Researcher: The surface our nanobody covers, on a UPF0033 domain-containing protein, takes in the N-terminal strand, a neighbouring helix and a hairpin near the C-terminus.

The target sequence is: MAEIKFVSGMRADATEDVVFRMCPMHLMRTEDRMKELEKGQILEVITDYEGSLNDIPEWCRKTGNELIGVDDSGEFFKFYIRKTSD

The starting nanobody is: QVQLQESGGGLVQAGGSLRLSCAASGSLSTFNSMGWYRQAPGKQRELVAHSHREGVTIYADSVKGRFTISRDNAKNTVYLQMNSLKPEDTAVYYCNARLWRPGGKRENYWGQGTQVTVSS

Predicted complex (target, then binder):
């Protein structure tokens, strides 16, 4: 069972809005946007796709990016991901 | 009509434990998430924990390692095991349940709250 840290009010360097996108499009857009960032920068990913609760943590694990947490208190999920060197 | 009923609150000494329960009635389907928020006097309501049907749990940093959320989908019930309680955990605890509609619309249901008081 995966645990994710709750965050709110976190500032991000970029936002990728993937509302109404499903597997695998939400991850493809996240990956493409992350390429535009530098190490240490934070990407906010906004999605309505419930599968993202599993997909994004797994993507972070596979790519070596840090999943800081999620704000799931609002209408959409907002994931905060820090780009790491790998 | 969905109704949420909390139970298990009370007065406990610091270091003690409590187990909160929240039973939903009138539910047509399994909620996408069930969880707990809390509000202390003069403070904003804050997330404590969510349990999503996807098998994912989300915790506020302040309770991680001390609180454990669980749910019984057959009973439409969510539980919060609160261990190592501190005075700063004193608050009214509210049960929350959510259903998501296609297109991102979310239905939220709230209980009336149960008081948890932790004395030093």

What holds them together?

Modeller: Every structure and binding effect here is a computed prediction, not a measurement. Numbering runs sequentially along each chain, without an antibody scheme. The binder's CDR2 pairs backbone to backbone with the target's Ala2, Ile4 and Phe6, and packs against its Leu53, Val70 and Phe77. Polar binder side chains meet the target's Glu50 and its Asp72 to Glu75 loop. Each step edits the baseline, the best design so far.

Researcher: How would you characterise binding with R53D and R106F?

Modeller: Severely impaired, in the prediction, with no reliable pose. Binder Arg53 in CDR2 forms a salt bridge with target Glu50, which aspartate would probably repel. Binder Arg106 in CDR3 hydrogen-bonds to the target backbone at Asp72, Gly74 and Glu75, which a phenyl ring cannot do. Either loss could be responsible.

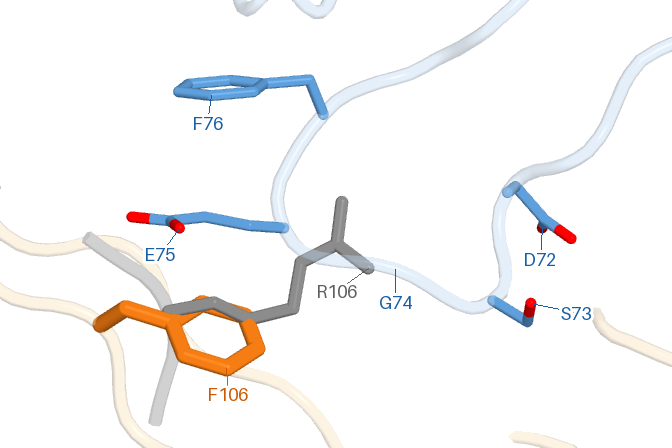
R106F on the earlier pose near target Asp72 to Phe76, with the old side chain gray, the new one orange and target residues blue. The close-ups each come from a single predicted structure, whose polar contacts are dashed; the text goes by what most predictions agree on, which may be fewer bonds.

Researcher: How do V56P and R106L change affinity?

Modeller: They probably lower it sharply, and the binder has no dependable placement. Its Val56 packs against target Ile4 and Leu53, beside the paired backbone that proline might distort. Leucine, meanwhile, cannot supply Arg106's hydrogen bonds.

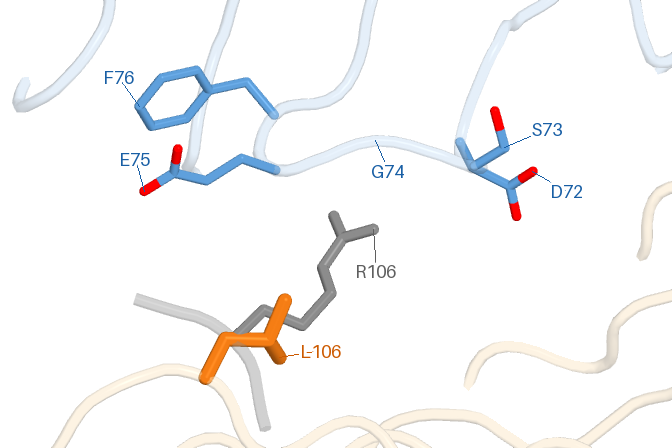
R106L on the earlier pose, beside target Asp72 to Phe76.

Researcher: Do I58V, Y59W and G103R undermine what the baseline does well?

Modeller: No, predicted binding roughly keeps pace, but in a different pose. Binder residue 58 leaves target Phe6, Val70 and Asp72 for Phe20. Binder residue 59 gives up Glu3 and the strand pairing for a backbone hydrogen bond to target Arg21. In CDR3, Gly103 grazes the target, while Arg103 finds no lasting contact. This says little about the original site, and the baseline stays.

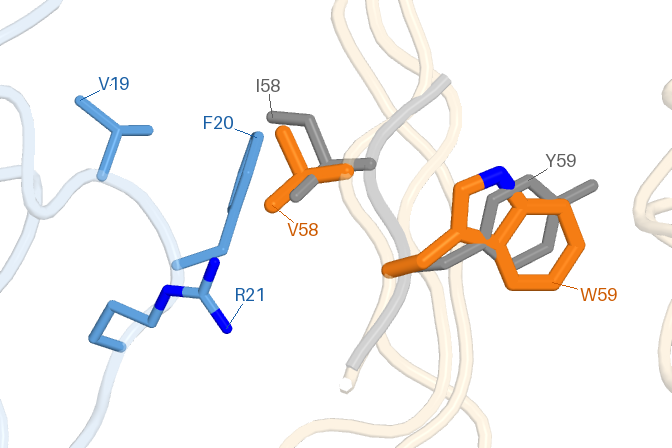
I58V and Y59W near target Val19, Phe20 and Arg21, with the old binder laid onto the new pose.

Researcher: True or false: with H52W and Y59W, the binder no longer binds as well as the baseline.

Modeller: False; it is predicted to bind better. Binder Trp52 keeps histidine's packing on target Leu53, Asp72 and Phe77 and its hydrogen bond to Asp72, and the larger ring also reaches Glu50. Binder Trp59 keeps the strand pairing and adds a hydrogen bond to target Glu3, though binder Arg106 stops packing on Glu75. Either tryptophan could explain the gain, and both enter the baseline.

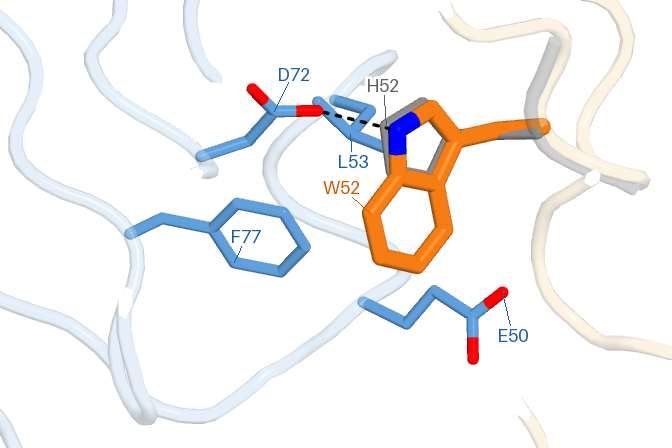
H52W among target Glu50, Leu53, Asp72 and Phe77.

Researcher: Would N32Q, I58S and R98L tighten or loosen the grip?

Modeller: Loosen it greatly, leaving the predicted pose uncertain. Binder Asn32 in CDR1 hydrogen-bonds to target Glu50, and glutamine may be too long. Serine would cover target Phe6 and Val70 poorly compared with isoleucine. Leucine cannot make the hydrogen bond from binder Arg98, in CDR3, to the target's Asp72 backbone.

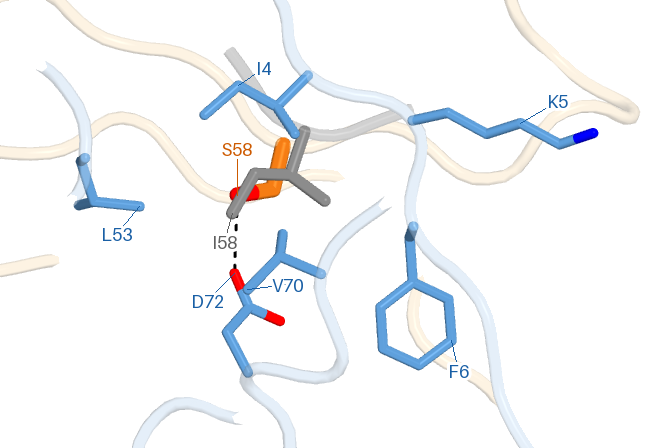
I58S near target Phe6, Val70 and Asp72.

Researcher: What is the binding outcome of W52L and I58N?

Modeller: Heavily impaired binding is expected, and no convincing complex emerges. Leucine lacks binder Trp52's broad ring and its hydrogen bond to target Asp72. Asparagine puts a polar amide where binder Ile58 meets target Phe6 and Val70. Both plausibly weaken the hydrophobic centre.

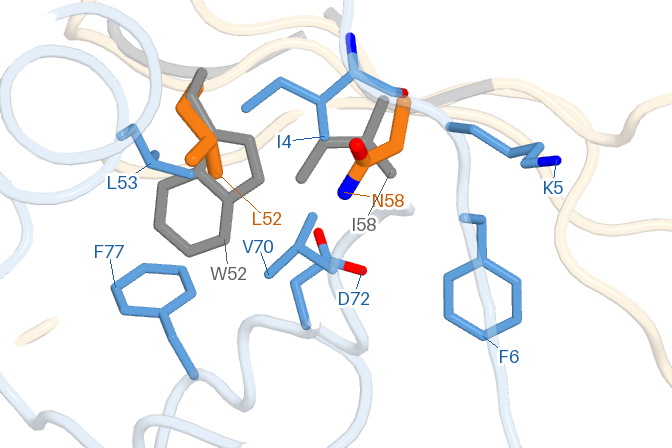
W52L and I58N on the earlier pose, near target Phe6, Leu53, Val70, Asp72 and Phe77.

Researcher: What do G55N, V56F and R98H do to affinity?

Modeller: They probably cut it steeply, with the docking left unresolved. Binder Gly55 only brushes target Met1 and Ala2, but its flexibility may help CDR2 turn. Phenylalanine may crowd target Ile4 and Leu53, where valine fits, and histidine may fall short of the Asp72 backbone that binder Arg98 reaches.

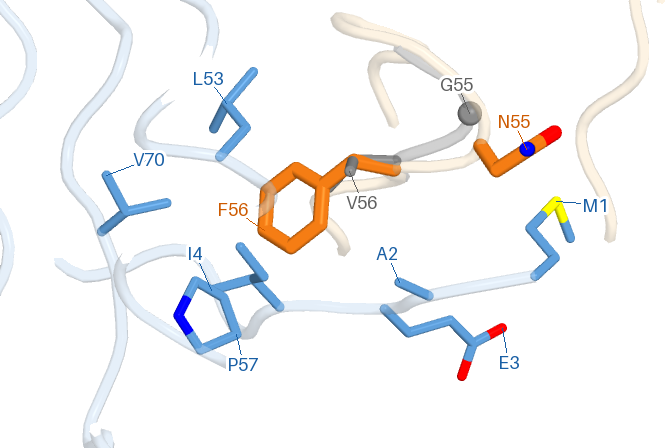
G55N and V56F on the earlier pose, near target Met1 to Ile4 and Leu53.

Researcher: Do E54Y and R106Y undermine the baseline's strengths?

Modeller: Yes, predicted binding falls far, without a trustworthy pose. Binder Glu54 packs on target Glu50, despite their like charges, and makes a backbone hydrogen bond to target Asn54. Tyrosine removes that repulsion but adds bulk. The other tyrosine displaces binder Arg106, now hydrogen-bonded to the target's Glu75 backbone. Their effects cannot be separated.

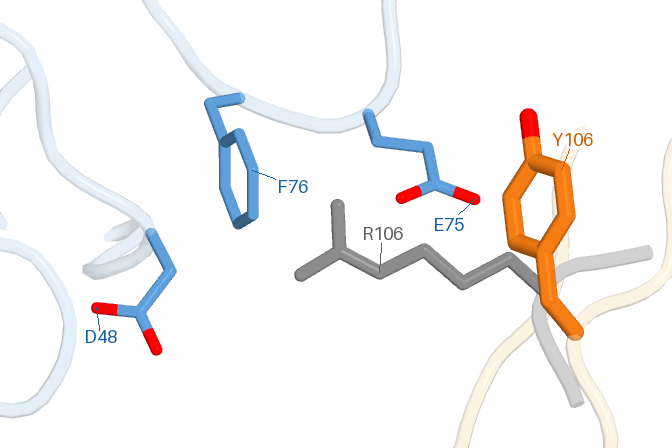
R106Y on the earlier pose, near target Asp48, Glu75 and Phe76.

Researcher: True or false: E54N, I58V and G103R leave the binder weaker than the baseline.

Modeller: False; modelled binding improves, and all three are carried forward. The binder's new Asn54 only skims the target helix, but the like-charge pairing with Glu50 is gone. Binder Val58 keeps isoleucine's contacts with target Phe6, Val70 and Asp72. Binder residue 103 has no stable contact before or after, while Arg106 gains a hydrogen bond to the target's Asp48 backbone. A more positive binder plausibly suits this acidic surface, though no edit is isolated.

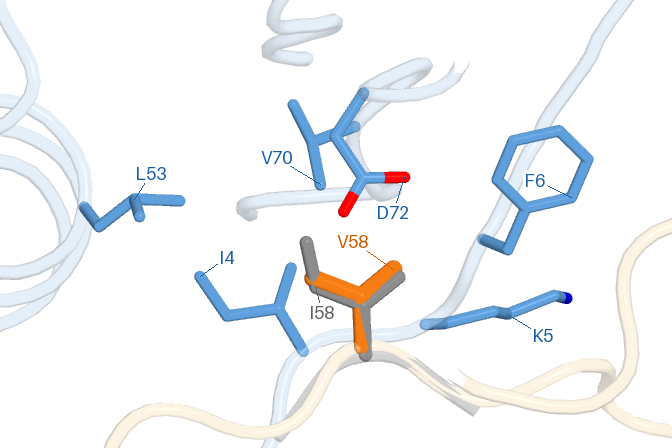
I58V beside target Phe6, Val70 and Asp72.

Researcher: Would T57P and R98W make the grip tighter or looser?

Modeller: Much looser, by prediction, with no settled binding mode. Binder Thr57 pairs its backbone with target Ala2 and Ile4, and proline lacks the amide hydrogen for that. Tryptophan also forfeits the salt bridge that binder Arg98 now makes with target Asp72.

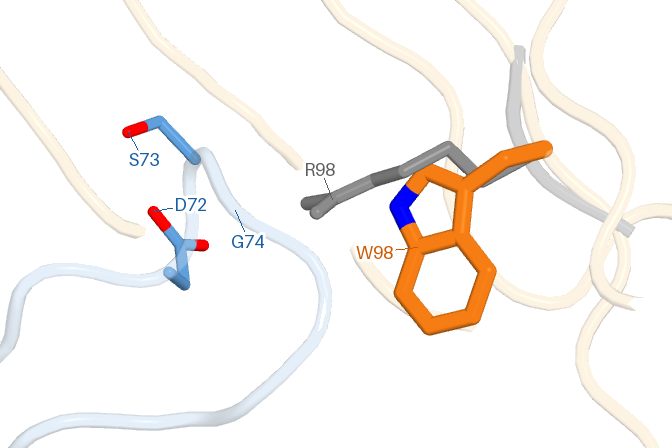
R98W on the earlier pose, beside target Asp72, Ser73 and Gly74.

Researcher: How does binding fare with R101L?

Modeller: It improves in the prediction, so Leu101 joins the baseline. Neither side chain at this CDR3 position touches the target consistently. Binder Arg106 regains its packing on target Glu75 and loses its bond to Asp48. The contacts don't explain the gain, though it suggests that positive charge does not help everywhere.

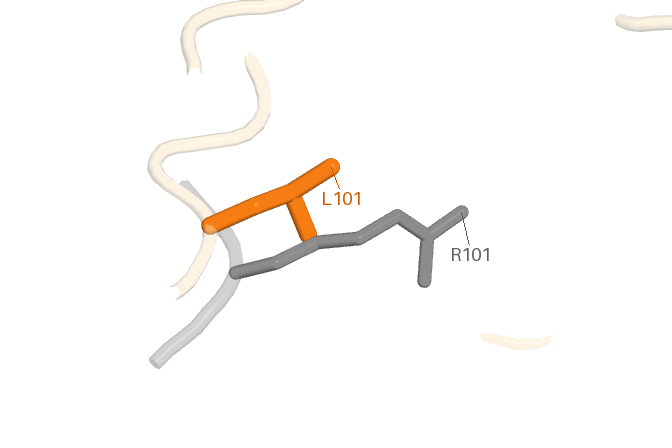
R101L, with no target residue close enough to draw.

Researcher: How does L99R affect affinity?

Modeller: It probably leaves it about unchanged, and the baseline stays. Neither leucine nor arginine at this CDR3 position holds a contact with the target. Binder His50 picks up packing on target Ser73, without evident benefit.

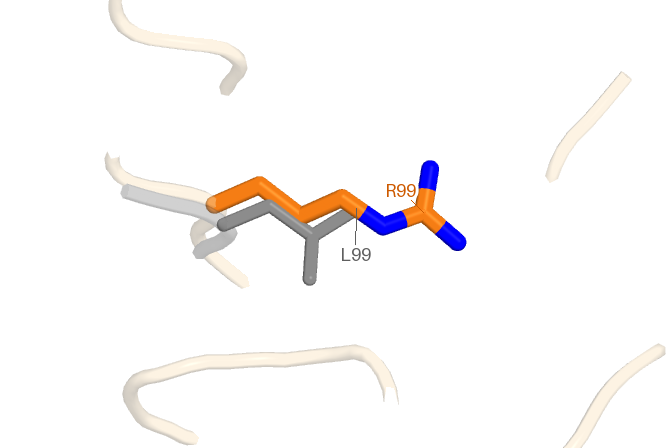
L99R, with no target residue within drawing range.

Researcher: Do H50R, W52N and W100F erode what the baseline achieves?

Modeller: Yes, computed binding drops sharply and the pose becomes doubtful. Binder His50 now only grazes target Asp72, and arginine may not fit there despite its complementary charge. Asparagine gives up binder Trp52's broad packing, and phenylalanine shrinks the ring that binder Trp100 lays on target Asp48 and Phe77. Lost aromatic surface is a plausible cause.

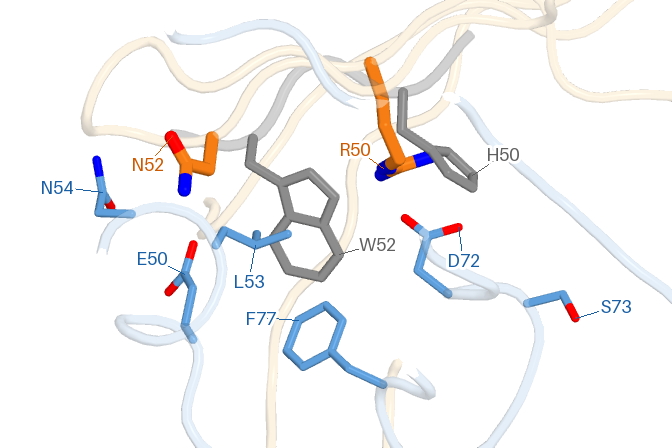
H50R and W52N near target Glu50, Leu53, Asp72 and Phe77.

Researcher: True or false: with G55L and V58L, binding falls below the baseline.

Modeller: True, far below in the prediction, with no credible pose. Leucine may strain the binder's turn at Gly55, beside target Met1 and Ala2. At binder position 58 it stays hydrophobic, but branches further out than valine or isoleucine and may fit target Phe6 and Val70 poorly. Either edit could be the cause.

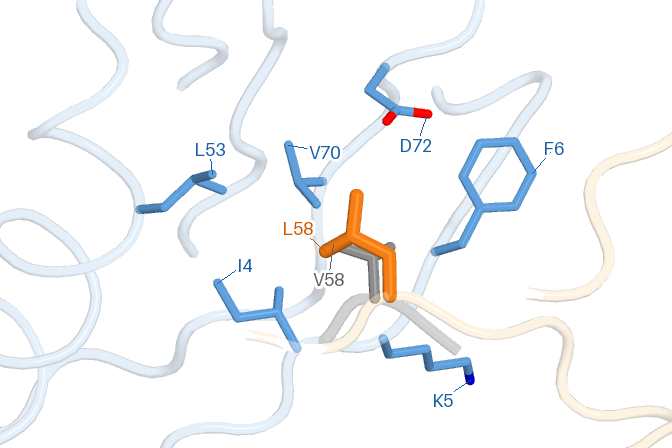
V58L near target Phe6, Val70 and Asp72.

Researcher: Would N32Y and W59S strengthen or weaken the hold?

Modeller: They are expected to weaken it greatly, and the binder's position is unclear. Tyrosine may be too large to reproduce binder Asn32's hydrogen bond to target Glu50. Serine could keep the backbone pairing with target Ile4 and Phe6, but lacks the ring that binder Trp59 rests on Glu3.

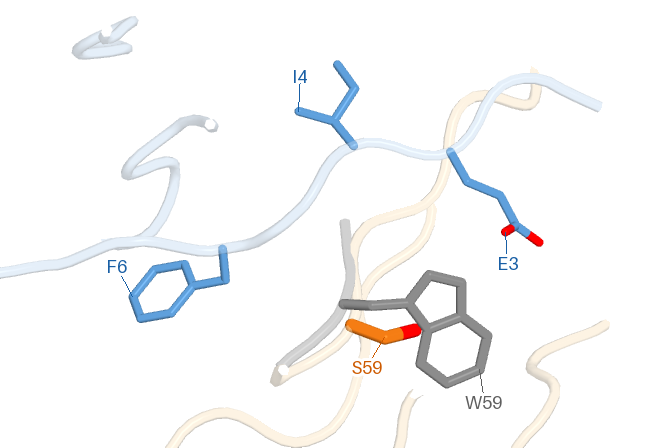
W59S on the earlier pose, beside target Glu3, Ile4 and Phe6.

Researcher: How would you describe binding with N32R?

Modeller: Impaired, according to the prediction, although binder residue 32 trades its hydrogen bond to target Glu50 for a salt bridge. Binder Arg53 already pairs with that glutamate in the baseline, so a second long, charged side chain may cost more in crowding and desolvation than it returns.

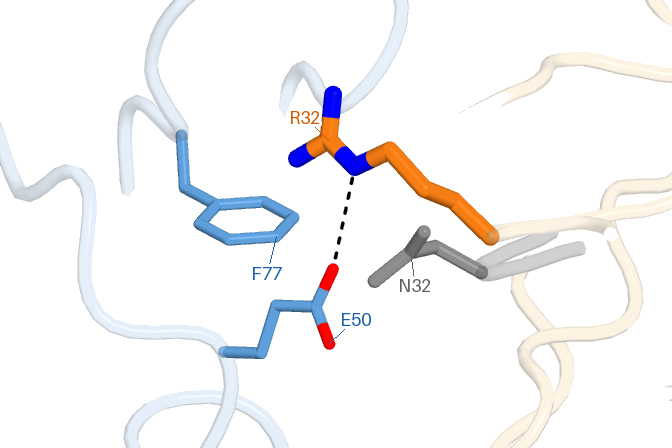
N32R near target Glu50 and Phe77.

Researcher: How does V58P change affinity?

Modeller: It probably lowers it drastically, and no firm pose remains. Binder Val58 packs on target Phe6, Val70 and Asp72, between two strand-pairing residues. Proline likely disturbs both the packing and the strand's shape, and here a single edit is responsible.

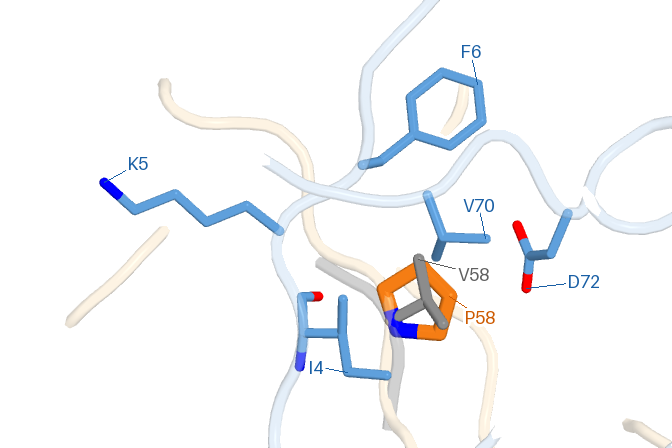
V58P on the earlier pose, near target Ile4, Phe6, Val70 and Asp72.

Researcher: Which design comes out best overall?

Modeller: The one carrying H52W, E54N, I58V, Y59W, R101L and G103R. It is predicted to bind far better than the start, with a confidently modelled interface.

Its sequence is: QVQLQESGGGLVQAGGSLRLSCAASGSLSTFNSMGWYRQAPGKQRELVAHSWRNGVTVWADSVKGRFTISRDNAKNTVYLQMNSLKPEDTAVYYCNARLWLPRGKRENYWGQGTQVTVSS

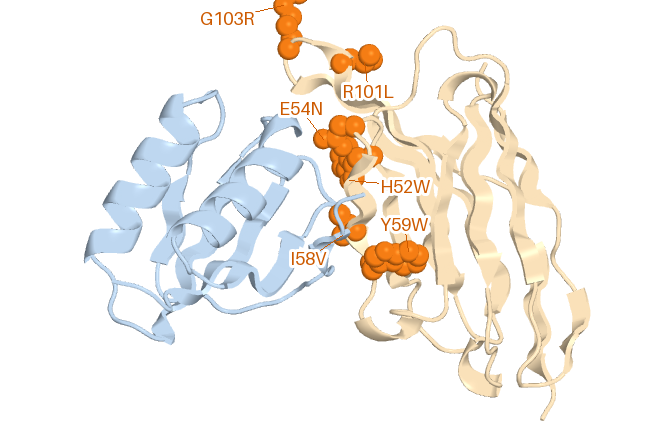
The whole final complex, with the target pale blue, the binder pale orange and side chains that differ from the start as orange spheres.

Researcher: So what does this target want from a binder?

Modeller: The predictions favor a CDR2 strand whose residues 57 and 59 pair with the target's N-terminal backbone. Compact, beta-branched side chains at binder positions 56 and 58 cover target Ile4, Leu53, Phe6 and Val70, with framework Leu47 also on Phe6. Tryptophans suit binder positions 52 and 100, against target Phe77, and 59, against Glu3. Around them, binder Asn32 and Arg53 engage target Glu50, while Arg98 and Arg106 hold the Asp72 to Glu75 loop.

They disfavor proline in the paired strand, most clearly at 58, and arginine at 32. Less certainly, because those edits came in groups, they argue against an acid facing Glu50, replacing Gly55, shrinking the tryptophans or losing the interface arginines.